Client: The target is the bacterial molecular chaperone Tir: MVDKFNLIKGFLNDMEISITKEDKAEELVIVEDEENGIKNLVIDCEAPIVVLEQVIMKVPQNKNTLYKRLLQLNRELVHGAFVVDEAETYIIFRDTLQLENLDRNELEGSIHALTLALSEYGSELLEYV

The starting nanobody, numbered sequentially along its chain, is: QVQLVESGGGLVQPGGSLRLSCAASGFVFSLSNMYWVRQPPGKGLEWVSGIYGDYDDTIYADSVEGRFTIIRDNDKKMVYLQMTSLKTEDTAVYYCAKGKGFQPLGSLRYEGQGTQVTVSS

Consultant: All structures and outcomes here are computed predictions, not measurements.

Client: The first mutant is F27→K in the binder, where F27 rests against target E26. What does that do to engagement?

Consultant: Probably far weaker engagement. No reliable pose emerges, so contacts cannot explain the loss. Lysine looks suited to a nearby glutamate, but the phenylalanine may be supporting the shape of its own loop.

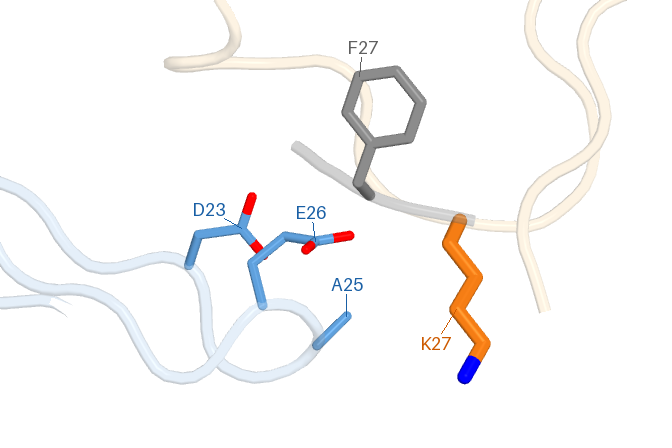
Binder F27→K beside target D23, A25 and E26, with the old side chain gray, the new one orange and target residues blue. Only one of the repeated predictions is pictured each time, with dashes for its possible hydrogen bonds; only those that persist from model to model count as bonds in the text.

Client: Binder K100 forms salt bridges with target E26 and D44, hydrogen-bonds to the E26 backbone and touches L28. Would K100→R mature affinity?

Consultant: Yes, predicted affinity improves, and this becomes the baseline. R100 leaves L28 but keeps those bonds and adds a salt bridge to target E46. Its broad guanidinium group probably spans the acidic cluster better. Elsewhere, binder Y52 gains a hydrogen bond to target T89, while binder Q103 loses one to D44.

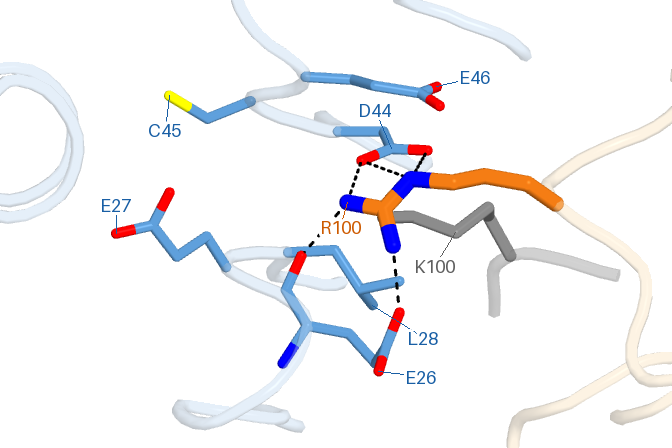
Binder K100→R with target E26, L28, D44 and E46.

Client: Binder Y55 lies against target V55 and Y90. True or false: Y55→E boosts affinity.

Consultant: False; predicted affinity stays about level, and the baseline stands. E55 finds no lasting partner and the pose shifts. Binder Y52 loses its hydrogen bonds to target D85 and T89, but new packing against target A87, L28 and I30 may compensate.

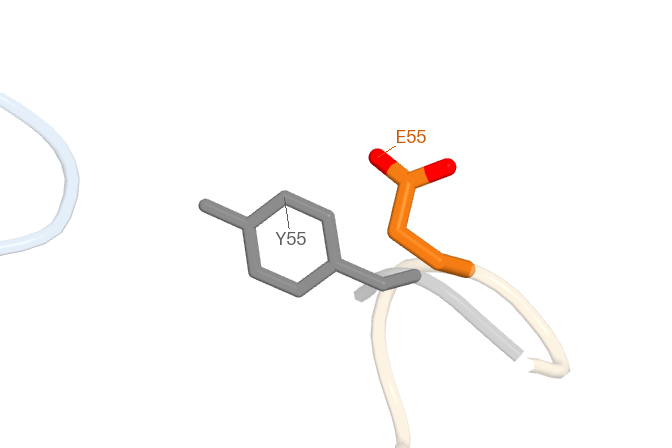
Binder Y55→E, with the old binder laid onto the new pose and no target residue close enough to draw.

Client: Binder G26 grazes target A25, and F27 now only brushes target D23 and E26. How does affinity respond to G26→T with F27→Y?

Consultant: Predicted affinity falls sharply, with no dependable pose. The loop may need glycine's flexibility or an unmodified phenyl ring, but neither change can be blamed separately.

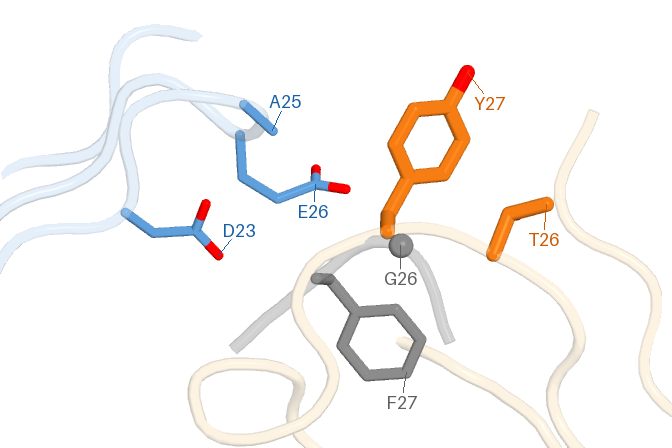
Binder G26→T and F27→Y near target D23, A25 and E26.

Client: Binder D57 makes a salt bridge with target K58 and a hydrogen bond to Y90. Binder L105 touches target E86 and forms a backbone hydrogen bond with it. Does D57→E plus L105→D improve binding?

Consultant: No, modelled binding is much worse, and the binder cannot be placed with confidence. A longer acid at 57 could misalign its bonds, and an acid at 105 could repel E86. Either or both may be responsible.

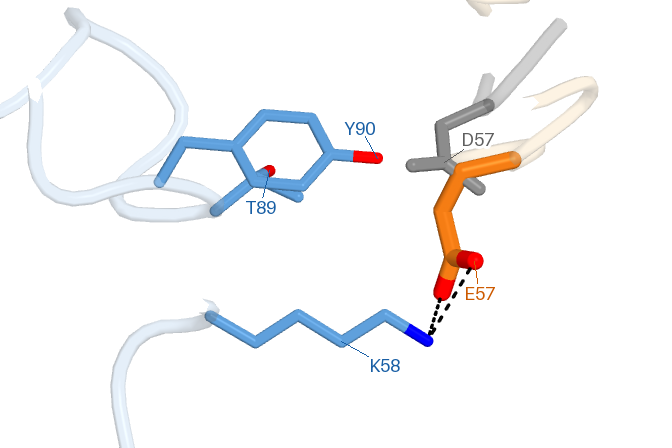
Binder D57→E with target K58, T89 and Y90.

Client: Neither G53 nor D56 in the binder has a steady target contact. What do you expect from G53→W with D56→G?

Consultant: Probably far stronger engagement, and both changes enter the baseline. W53 settles against target I30, N40 and V42, while G56 just skims target Y90. Binder D54 gains a hydrogen bond to N40, though binder Y52 loses its bond to target T89. Covering a largely nonpolar patch with an indole ring is a plausible cause, but the glycine may also help the loop fit.

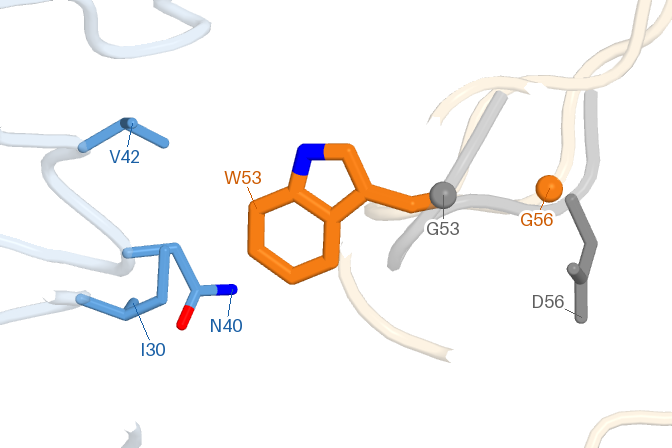
Binder G53→W and D56→G with target I30, N40 and V42.

Client: Would binder D57→W be affinity-maturing? The aspartate still holds target K58 and Y90.

Consultant: No, it severely erodes predicted affinity and leaves no trustworthy pose. Tryptophan cannot form the salt bridge, and its bulk may be hard to accommodate.

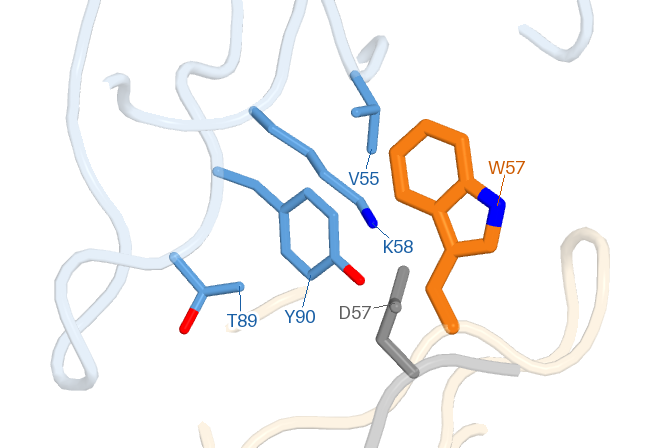
Binder D57→W near target V55, K58, T89 and Y90.

Client: Binder V28 sits against target D23, with a backbone hydrogen bond. True or false: affinity rises with V28→Y plus D57→Y, which replaces the partner of target K58 and Y90.

Consultant: False; computed affinity drops steeply, without a convincing pose. Losing the charge at 57 again could be enough, so the effect of tyrosine at 28 is unresolved.

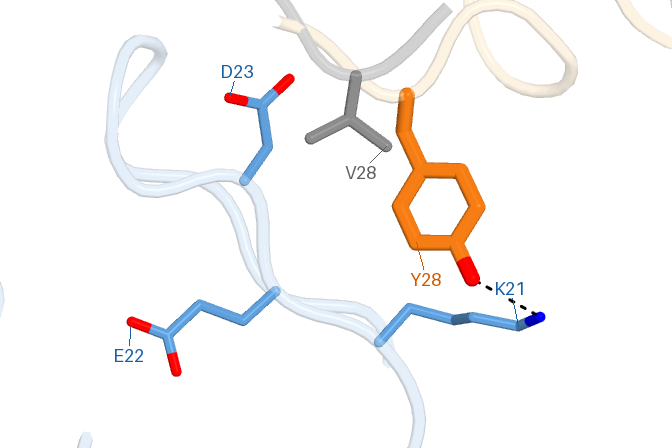
Binder V28→Y beside target K21, E22 and D23.

Client: Binder L31 touches target K21, E22 and I30, and binder D54 hydrogen-bonds to target N40. How does affinity move with L31→I and D54→P?

Consultant: Predicted affinity rises, making this the baseline. I31 keeps K21 and I30 but leaves E22, and P54 rests on N40 without the hydrogen bond. The contacts do not explain the gain. Proline may stiffen the loop usefully, or isoleucine may fit more snugly.

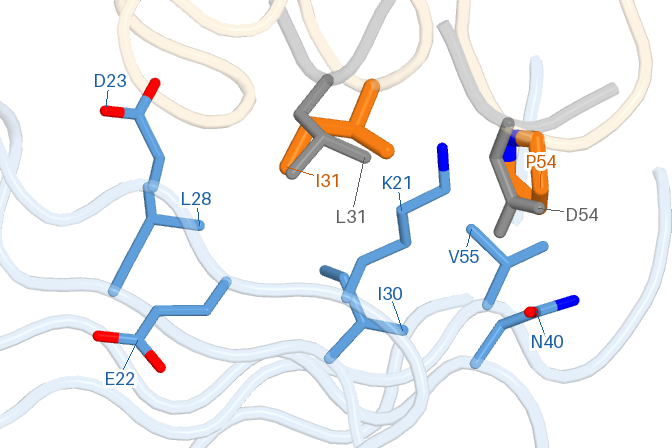
Binder L31→I and D54→P with target K21, E22, I30 and N40.

Client: Does binder L105→N improve binding? The leucine still has its packing and backbone hydrogen bond with target E86.

Consultant: No, binding is predicted to be far worse. N105 makes no stable contact, and binder Y55 loses touch with target Y90. A nonpolar side chain may be what positions this stretch of backbone against E86.

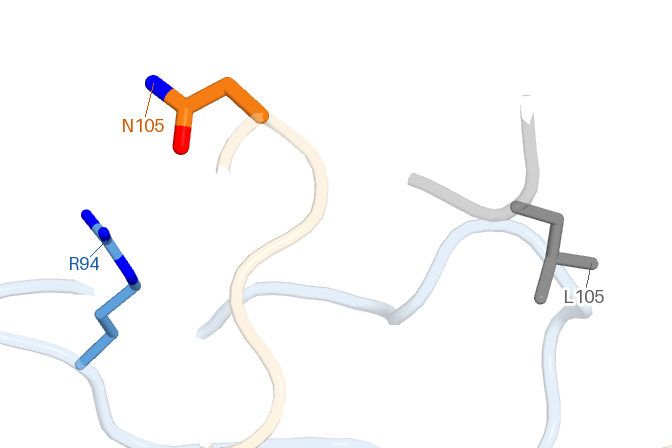
Binder L105→N near target R94, with the old binder laid onto the new pose.

Client: Binder W53 covers target I30, N40 and V42, while binder R100 pairs with target E26, D44 and E46. What follows from W53→M with R100→S?

Consultant: Probably much weaker engagement, and no pose is well supported. Serine cannot make those salt bridges, and methionine lacks the broad ring. Both losses may matter, though their shares are unknown.

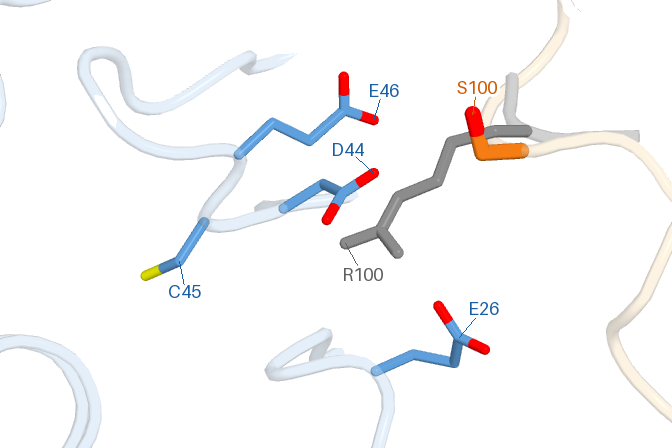
Binder R100→S with target E26, D44, C45 and E46.

Client: Binder Y55 contacts target V55 and Y90, and binder L105 contacts target E86. Would Y55→E with L105→F mature affinity?

Consultant: No, predicted affinity stays roughly flat, so neither is kept. E55 again lacks a steady partner, while F105 preserves the E86 contacts and reaches target A87. Packing is gained on target T89 and D44, while binder W53 leaves target V42 and binder P54 leaves target N40. These shifts may cancel.

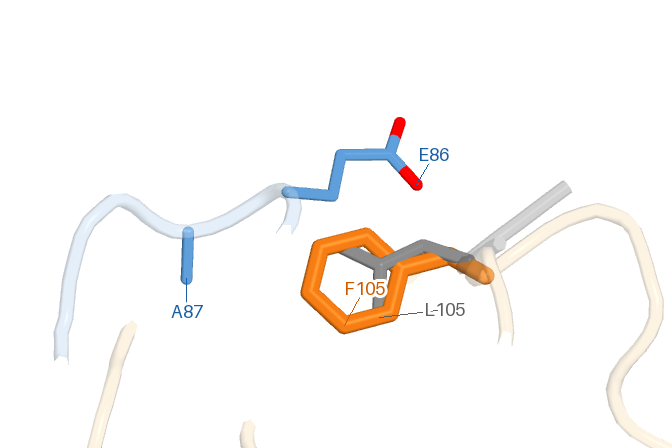
Binder L105→F beside target E86 and A87.

Client: True or false: binder D57→Q boosts affinity, putting an amide in place of the acid bonded to target K58 and Y90.

Consultant: False; expected affinity goes down. Q57 lies against target T89 and Y90, but the salt bridge and hydrogen bond are gone. This suggests that packing alone cannot replace aspartate's charge and geometry.

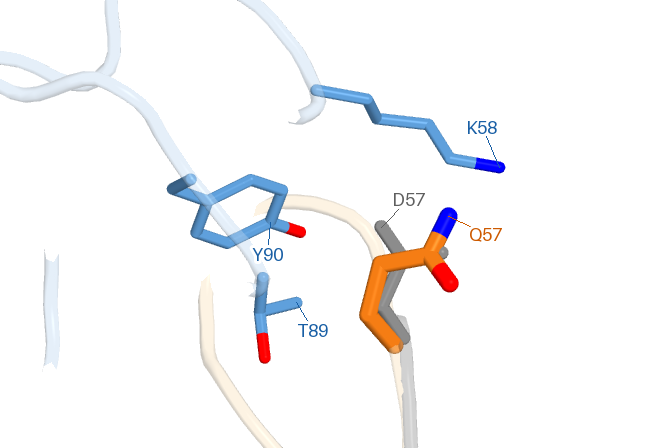
Binder D57→Q with target K58, T89 and Y90.

Client: Binder V28 has its backbone hydrogen bond with target D23, and binder P54 leans on target N40. What happens to affinity with V28→R and P54→N?

Consultant: Predicted affinity falls a long way. Yet R28 keeps the D23 contacts and bonds to the backbone of target E22, and N54 gains a backbone hydrogen bond with target Y90. Binder W53 does lose target V42, perhaps because its loop rearranges, but the contacts hardly explain so large a drop.

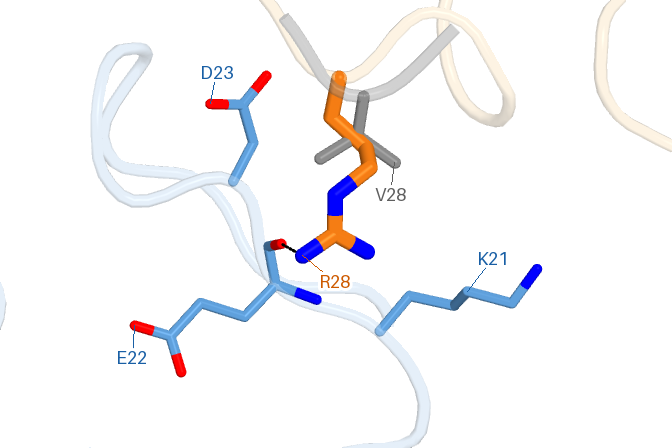
Binder V28→R near target K21, E22 and D23.

Client: Does binder L105→F alone, replacing the leucine against target E86, improve binding?

Consultant: No, it is predicted to be roughly neutral, and leucine stays. F105 retains the packing and backbone hydrogen bond with E86 and adds contact with target A87. Given the result with asparagine, nonpolar character seems to matter more than extra size.

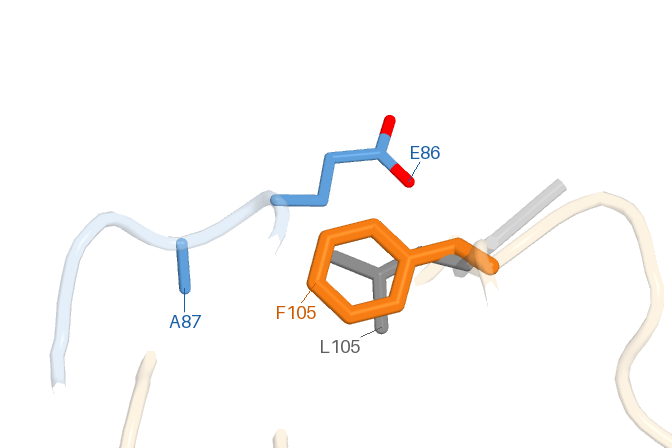
Binder L105→F with target E86 and A87.

Client: Which design ranks highest overall?

Consultant: The baseline carrying L31→I, G53→W, D54→P, D56→G and K100→R. It ranks far above the start, with a confidently predicted interface: QVQLVESGGGLVQPGGSLRLSCAASGFVFSISNMYWVRQPPGKGLEWVSGIYWPYGDTIYADSVEGRFTIIRDNDKKMVYLQMTSLKTEDTAVYYCAKGRGFQPLGSLRYEGQGTQVTVSS

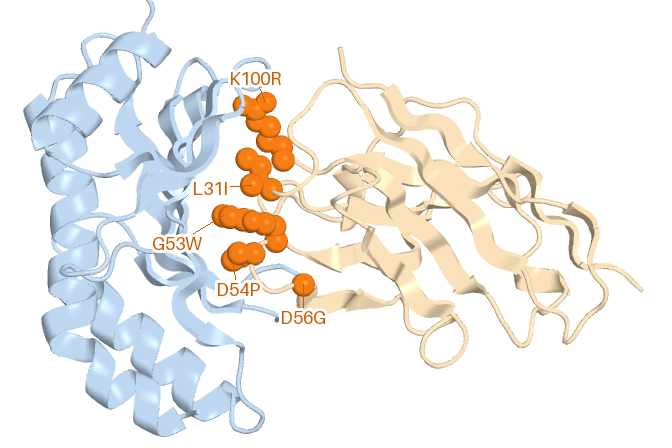
The whole final complex, with the target pale blue, the binder pale orange and side chains that differ from the start as orange spheres.

Client: What does this target want from a binder?

Consultant: The predictions favor arginine at binder position 100 facing target E26, D44 and E46, with binder K98 also pairing with E26. They favor aspartate at 57 for target K58 and Y90, and leucine or phenylalanine at 105 beside target E86. Binder W53 over target I30, N40 and V42 is favored together with G56, as is I31 together with P54, although neither pair is separated.

The modelled interface also uses binder V28 against target D23, and the rings of binder Y52 and F102 around target D85 and Y90. Binder position 55 tolerates glutamate as well as tyrosine.

The predictions argue against uncharged or bulky replacements at 57, a small polar residue at 105 and lysine at 27. The paired changes at 26 and 27, 28 and 54, and 53 and 100 are also best avoided, even where they add hydrogen bonds.